Redesigning a minibinder for the protocatechuate 4,5-dioxygenase alpha chain

The target was the alpha chain of protocatechuate 4,5-dioxygenase, a ring-cleaving enzyme from Pseudomonadota. Its binding site spanned helices and loops, mixing aromatic and charged side chains.

Target sequence: MRNWQQDIPTIQAYWIDRVLFDVHHKEGHLQRYNASPDAYLSAIPLSAEIKALIRDNAVGALYLAGANPYLLRAHCLGLHMPDAEFVASLRAVAGEARRG

Starting binder, 94 residues: MSFEEEVEERRRRFEELREDVDEYMRELGLSEEDRREVLRSVREFFEEMLEVAREILEEGESLEEARQFLRFVLSAVRFEARDRIEKALRRRRQ

Structure prediction before any mutation:
């Protein structure tokens, strides 16, 4: 039976989370990302729209797109974003997220 | 439950997952060499994710934040296992 496959995340949610994880936890990835975000993201199977959200660190929009909020927070901490700004970004999309 | 107990629970679940993944690969007809490499790389990924969970806790993050990250770990492992299996299958299909 394929029980383990029923819990596989969507491609979009997974790859957003994977990029957030890799950029700030894998050796050399932050340097590669900062050198050219477009080149780094070129191999990632995400839409151009979602890649733009990552480049812009659009926290609220990424959350709406399926990003794991704990990986988002860790990513924002690594970028030295104040926690209050992170919370405000999520609050700004609360009305939009109410539908889901 | 302590953080280390949560980690140990995740290790038990990983071993169960590993067995399920290997059984699936055998059903698909993947060679022993391909199955071994998939399982090796998936375990390496799992261990890397556990180390990040420990770093989250050591950096003064709450136990709850580390637990939430641990919940991501096994879902990520499932995704990565499927991805590696699909790649191995493509190599066999010309």
């Amino acid at each position: 039976m394929r029980n383990w496959q029923q819990d596989i995340p969507t491609i979009q949610a997974y790859w957003i989370d994977r990029v957030l994880f890799d950029v700030h936890h894998k050796e050399g990835h932050l340097q590669r990302y900062n050198a050219s975000p477009d080149a780094y993201l070129s191999a990632i199977p995400l839409s151009a729209e979602i890649k733009a959200l990552i480049r812009d660190n659009a926290v609220g929009a990424l959350y709406l797109a399926g990003a794991n909020p704990y990986l988002l927070r860790a990513h924002c901490l690594g970028l030295h974003m104040p926690d209050a700004e992170f919370v405000a970004s999520l609050r700004a999309v609360a009305g939009e997220a109410r539908r889901g | 439950m302590s953080f280390e107990e949560e980690v140990e629970e995740r290790r038990r679940r990983f071993e169960e997952l590993r067995e399920d993944v290997d059984e699936y690969m055998r059903e698909l007809g993947l060679s022993e060499e391909d199955r071994r490499e998939v399982l090796r790389s998936v375990r390496e990924f799992f261990e890397e994710m556990l180390e990040v969970a420990r770093e989250i806790l050591e950096e003064g993050e709450s136990l709850e934040e580390a637990r939430q990250f641990l919940r991501f770990v096994l879902s990520a492992v499932r995704f990565e296992a499927r991805d590696r299996i699909e790649k191995a299958l493509r190599r066999r299909r010309q």

All structures and outcomes here came from computational prediction rather than measurement, and may not reflect real binding.

Initially, the binder's first and third helices enclosed target Trp4, and its second lay against target Phe21. The third also reached target Tyr14, Arg18 and Tyr70. Each design was built from, and compared with, the best so far, called the reference. Substituted residues always belonged to the binder.

1. The first design put tyrosine in place of Leu17 and leucine in place of Asp20, both first-helix contacts of target Trp4. These substitutions were expected to lower affinity. No reliable binding arrangement emerged, leaving the cause unclear, and the starting binder remained the reference.

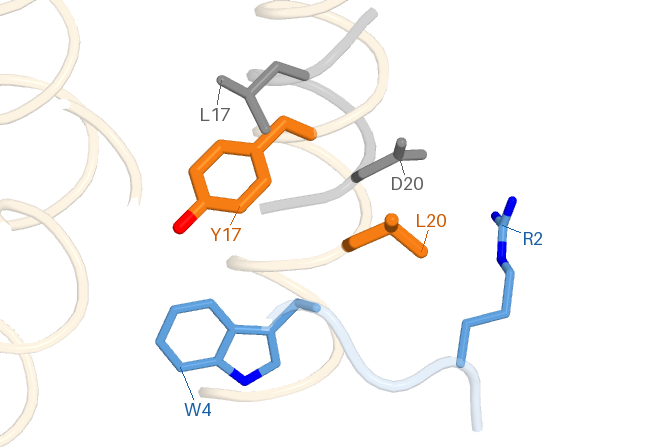
Tyrosine in place of Leu17 and leucine in place of Asp20 near target Arg2 and Trp4, with old side chains gray, new ones orange and target residues blue. Here and below, any dashes link polar atoms that lie close in one sampled model; only those that persist from model to model count as bonds in the text.

2. The third helix took glutamate in place of Gln68, which touched target Tyr70, and glycine in place of Phe79, which lay against target Ile8, Pro9, Ile11 and Tyr14. This binder was predicted to stick far better and became the reference. Glu68 hydrogen-bonded to target Tyr70, while Gly79 only grazed the surface. The binder shifted, bringing its Glu27, Phe45 and Glu48 to target Arg2, Arg18 and Phe21, respectively. Removing the ring may have allowed better seating, though the new hydrogen bond could also have helped.

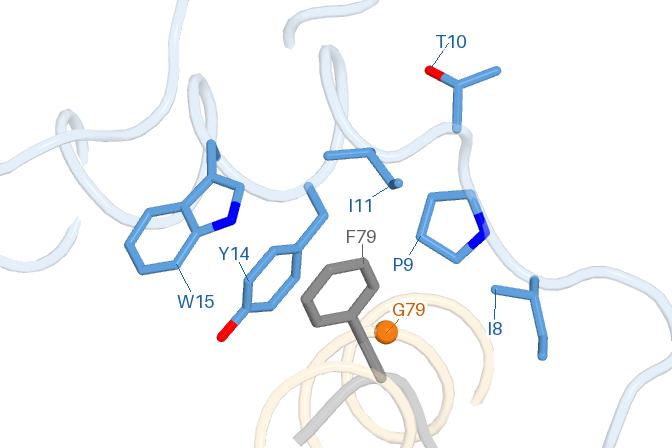
Glycine in place of Phe79, near target Ile8, Pro9, Ile11 and Tyr14.

3. The same helix received phenylalanine in place of Ala76, which brushed target Tyr14, and alanine in place of Arg92, which had no lasting contact. The modelled variant engaged the target more strongly, and both substitutions were kept. Phe76 nestled among target Tyr14, Asp17, Arg18 and Leu71, while Ala92 found no partner. Filling that space probably outweighed a lost salt bridge to target Arg2, although neither substitution was tested alone.

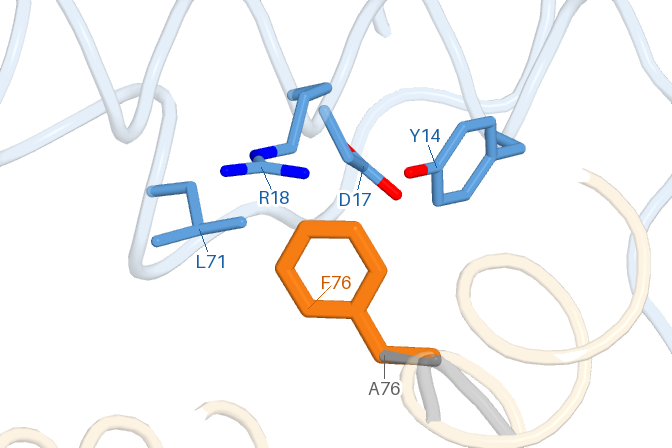
Phenylalanine in place of Ala76, among target Tyr14, Asp17, Arg18 and Leu71.

4. Next came methionine in place of Leu17, beside target Trp4, and leucine in place of third-helix Arg82, which touched target Ile8 and Ile11 and hydrogen-bonded to the backbone of target Pro9. The prediction: a far worse binder. Met17 still met target Trp4, but Leu82 settled against target Trp4 and Ile8, and the binder shifted. Leucine's side chain cannot hydrogen-bond, so an anchor may have been lost.

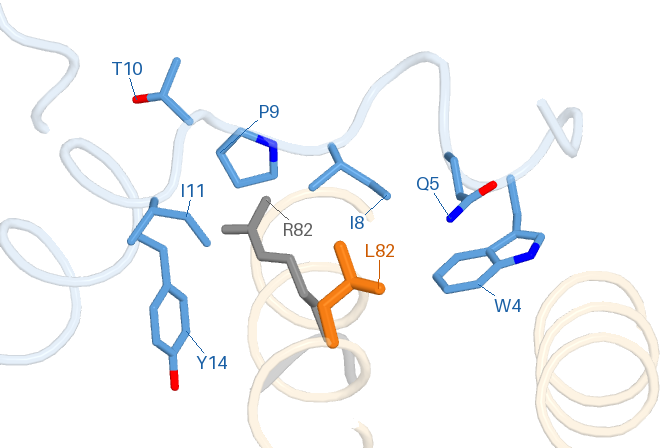
Leucine in place of Arg82, near target Trp4, Ile8, Pro9 and Ile11.

5. This design had glutamine in place of third-helix Glu65, which rested on target Tyr70, and tyrosine in place of Gly79, which skimmed target Ile8, Pro9 and Tyr14. Under these substitutions, the computed interface became much weaker. Gln65 and Tyr79 gained hydrogen bonds to target Arg73 and Trp15, respectively, but binder Glu48 lost target Phe21 and Lys26. Bulk at position 79 may have pried the second helix away.

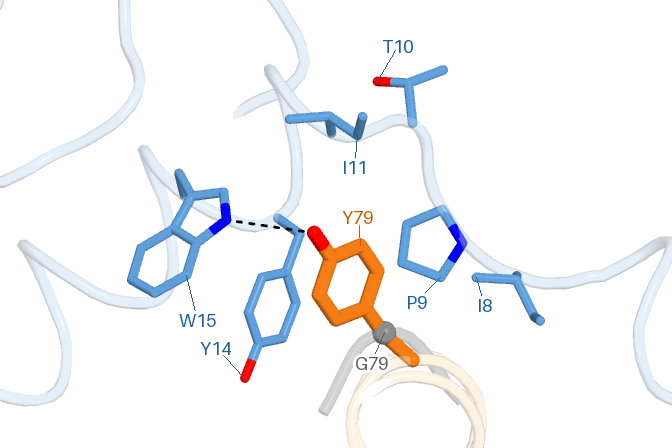
Tyrosine in place of Gly79, near target Ile8, Pro9, Tyr14 and Trp15.

6. Glutamate in place of Arg13, a first-helix residue without steady contacts, accompanied threonine in place of third-helix Ser75, which hydrogen-bonded to the backbone of target Asp7. The pair was expected to raise affinity, and this design became the reference. Thr75 traded the hydrogen bond for contact with target Pro9, while Glu13 stayed unengaged. Threonine's extra methyl group may suit the proline ring, though the charge reversal could have contributed.

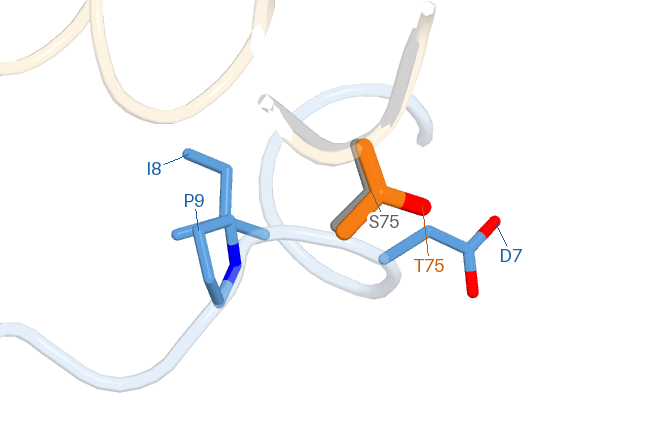
Threonine in place of Ser75, beside target Asp7, Ile8 and Pro9.

7. Arginine went in place of first-helix Glu27, again salt-bridged to target Arg2, and asparagine in place of Phe76, which contacted target Tyr14, Asp17, Arg18, Phe21 and Leu71. The binder bearing both was predicted to stick far worse than the reference. Arg27 touched target Met1 instead, and Asn76 scarcely reached the surface. Losing the charge pair, the broad aromatic contact or both was the likely cost.

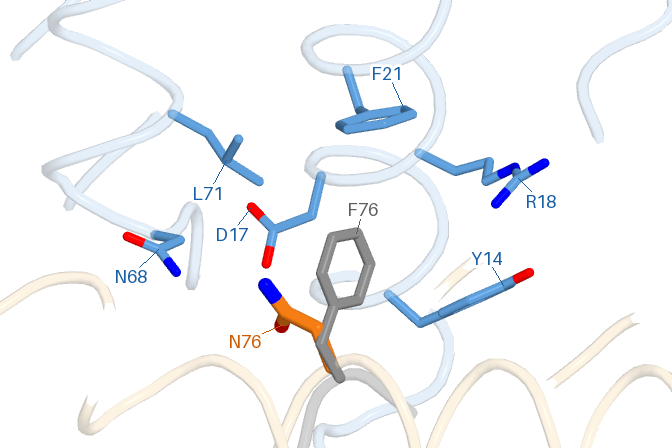
Asparagine in place of Phe76, near target Asp17, Phe21, Asn68 and Leu71.

8. Two residues touching target Tyr70 changed, with tryptophan in place of second-helix Ile56 and aspartate in place of Glu65. In the prediction, this variant engaged the target less strongly than the reference did. Both still touched that tyrosine, and Trp56 also reached target Ala74, but hydrogen bonds elsewhere to target His25 and Tyr70 disappeared. The larger ring or shorter acid may have disturbed its neighbours.

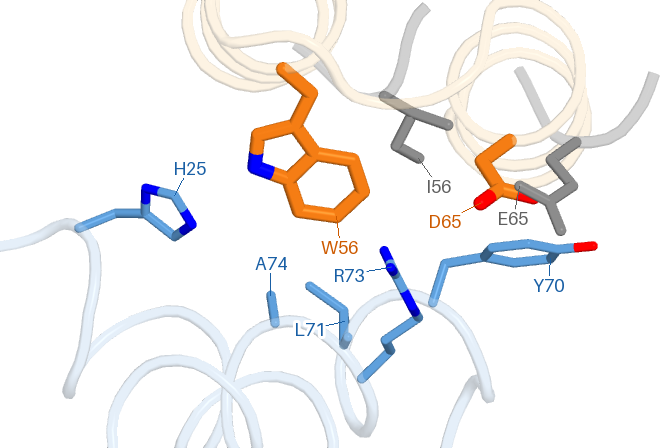
Tryptophan in place of Ile56 and aspartate in place of Glu65, near target His25, Tyr70 and Ala74.

9. Glutamine returned in place of Glu68, which hydrogen-bonded to target Tyr70, and phenylalanine in place of Gly79, which lightly touched target Ile8, Pro9 and Tyr14. The computed result: a much poorer binder. The hydrogen bond vanished, and although Phe79 recovered its original contacts, binder Phe45 and Glu48 left target Phe21. This mirrored design 2, again suggesting that a ring here compromised second-helix packing.

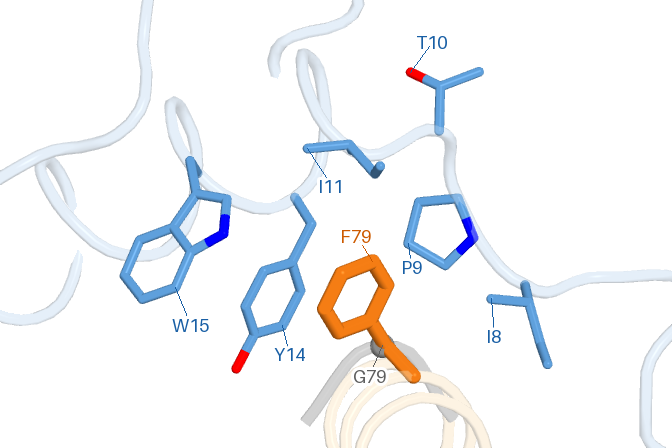
Phenylalanine in place of Gly79, near target Ile8, Pro9, Ile11 and Tyr14.

10. Glutamate in place of Phe76, which lay against target Asp17 and its neighbours, came with tyrosine in place of Gly79, which grazed target Pro9. With these, the interface was predicted to become far weaker. There was no dependable arrangement to inspect, but charge repulsion and crowding were plausible causes.

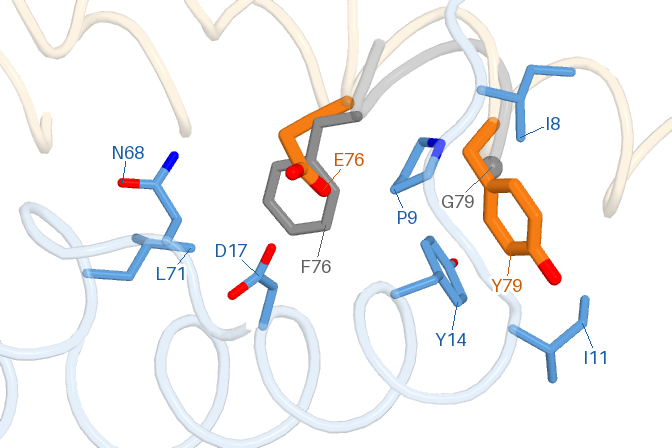
Glutamate in place of Phe76 and tyrosine in place of Gly79, near target Pro9, Tyr14 and Asp17.

11. The third helix took phenylalanine in place of Glu68, the partner of target Tyr70, and tryptophan in place of Arg78, which touched target Trp4, Asp7 and Ile8 and hydrogen-bonded to that tryptophan's backbone. These substitutions were expected to lower affinity sharply. The binder could not be placed with confidence, so blaming lost hydrogen bonds remained a guess.

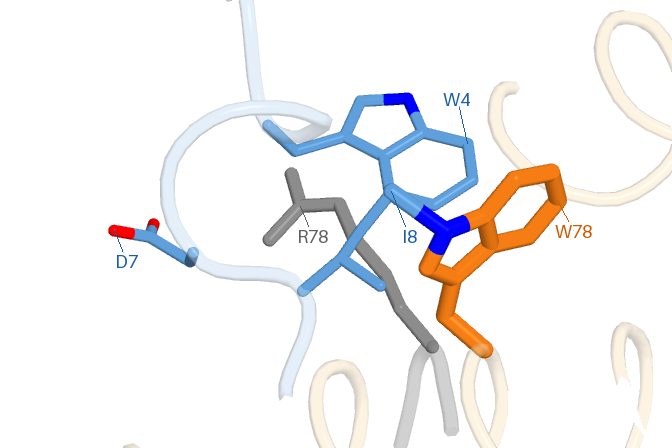
Tryptophan in place of Arg78, near target Trp4, Asp7 and Ile8.

12. Aspartate went in place of Glu27, which paired with target Arg2, and histidine in place of Arg82, which held the backbone of target Pro9. The modelled binder stuck far less well than the reference. Asp27 made no stable contact, and His82 retained only target Ile8. Both side chains were probably too short to reach the former polar partners.

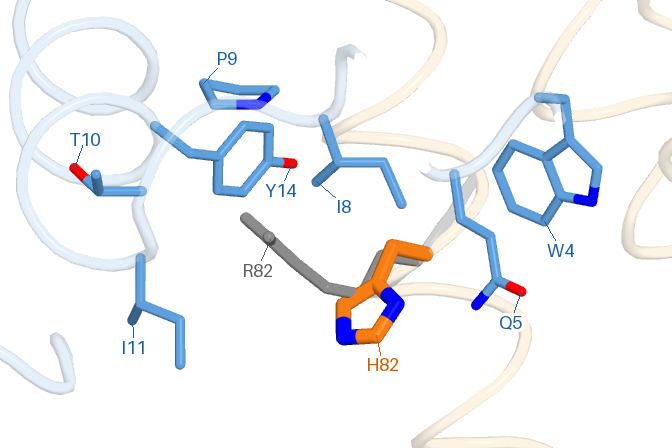
Histidine in place of Arg82, near target Ile8, Pro9 and Ile11.

13. Leucine in place of Ala81 and tryptophan in place of Ile85 enlarged two third-helix contacts of target Trp4. This variant was predicted to engage the target less strongly. Trp85 touched target Trp4 and Ile8, but Leu81 lost contact. Despite new salt bridges elsewhere, contacts with target Phe21, His25 and Asn68 were lost, suggesting that added bulk unsettled the wider fit.

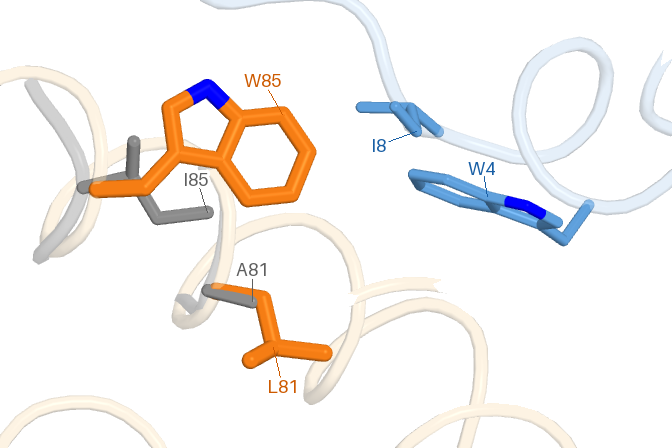
Leucine in place of Ala81 and tryptophan in place of Ile85, near target Trp4 and Ile8.

14. Tyrosine in place of second-helix Glu55 and methionine in place of Arg82 changed the hydrogen-bond partners of target His25 and Pro9, respectively. The expected outcome: a far weaker binder. Its position was too uncertain to explain why, although methionine's side chain, like leucine's, cannot donate a hydrogen bond.

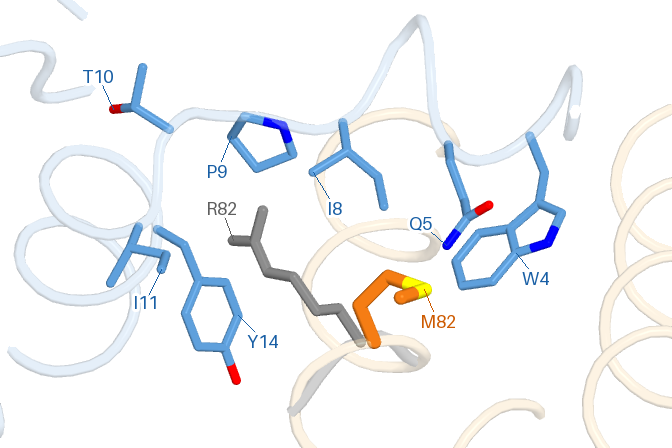
Methionine in place of Arg82, overlaid on the reference's pose near target Ile8, Pro9 and Ile11.

15. Aspartate went in place of Phe76, which rested on target Asp17 and nearby rings, and glutamate in place of Arg82, which bonded to target Pro9. Under this pair, the modelled interface weakened greatly. Asp76 sat close to the like-charged target Asp17, while Glu82 hydrogen-bonded to target Gln5 instead. Repulsion may have compounded the lost packing and backbone bond.

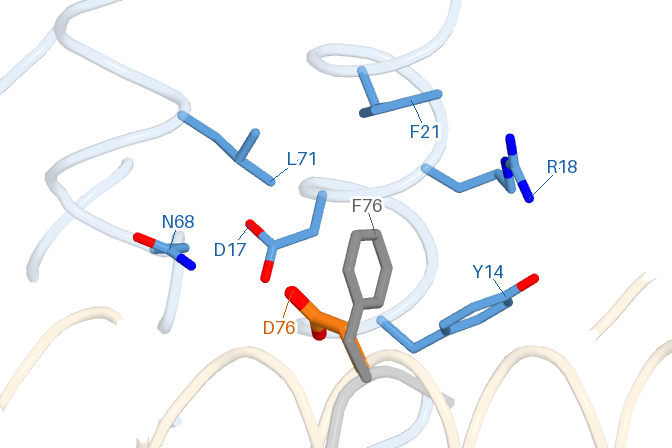
Aspartate in place of Phe76, near target Tyr14, Asp17, Arg18 and Phe21.

16. Tyrosine went in place of both Asp20, which touched target Trp4, and Glu61, a loop residue salt-bridged to target Arg73. The substitutions were expected to reduce affinity. Each ring kept its predecessor's partner, but the salt bridge disappeared and binder Val52 left target His25. Aromatic packing apparently did not compensate.

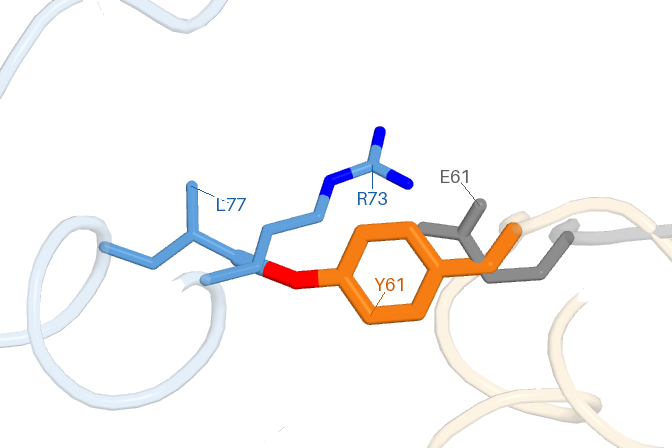
Tyrosine in place of Glu61, near target Arg73 and Leu77.

The best overall was design 6, carrying Glu13, Glu68, Thr75, Phe76, Gly79 and Ala92. It was predicted to bind far better than the starting binder, with a confidently modelled interface.

Final sequence: MSFEEEVEERRREFEELREDVDEYMRELGLSEEDRREVLRSVREFFEEMLEVAREILEEGESLEEAREFLRFVLTFVRGEARDRIEKALRRARQ

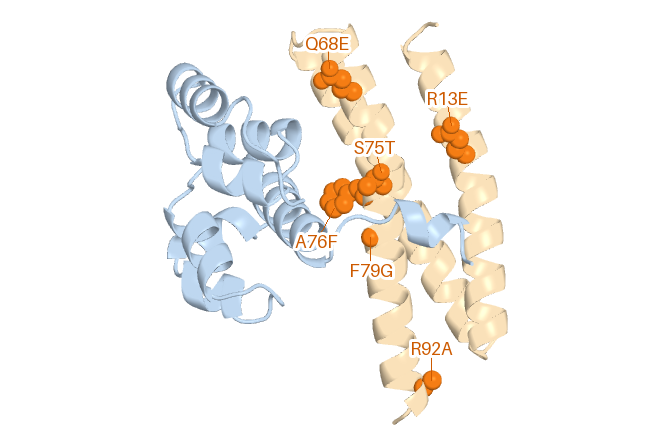
The final complex, with the target pale blue, the binder pale orange and the substituted side chains as orange spheres.

The predictions favored a third helix with a large aromatic at position 76, glycine at 79, threonine at 75 and a hydrogen-bonding glutamate at 68. They also favored keeping binder Arg78 and Arg82, whose long side chains reached the target backbone. Around these, binder Leu17, Val21, Tyr24, Ala81 and Ile85 enclosed target Trp4, while binder Phe45, Met49 and Val52 covered target Phe21. Binder glutamates 27, 48, 61 and 80 met the target's positive charges.

Designs were predicted to suffer with rings at binder position 79, polar or acidic residues at 76, replacements for Arg82, or extra bulk around target Trp4 and Tyr70. Because substitutions came in pairs, each preference remained an inference, but added local contact repeatedly failed to pay when the rest of the interface loosened.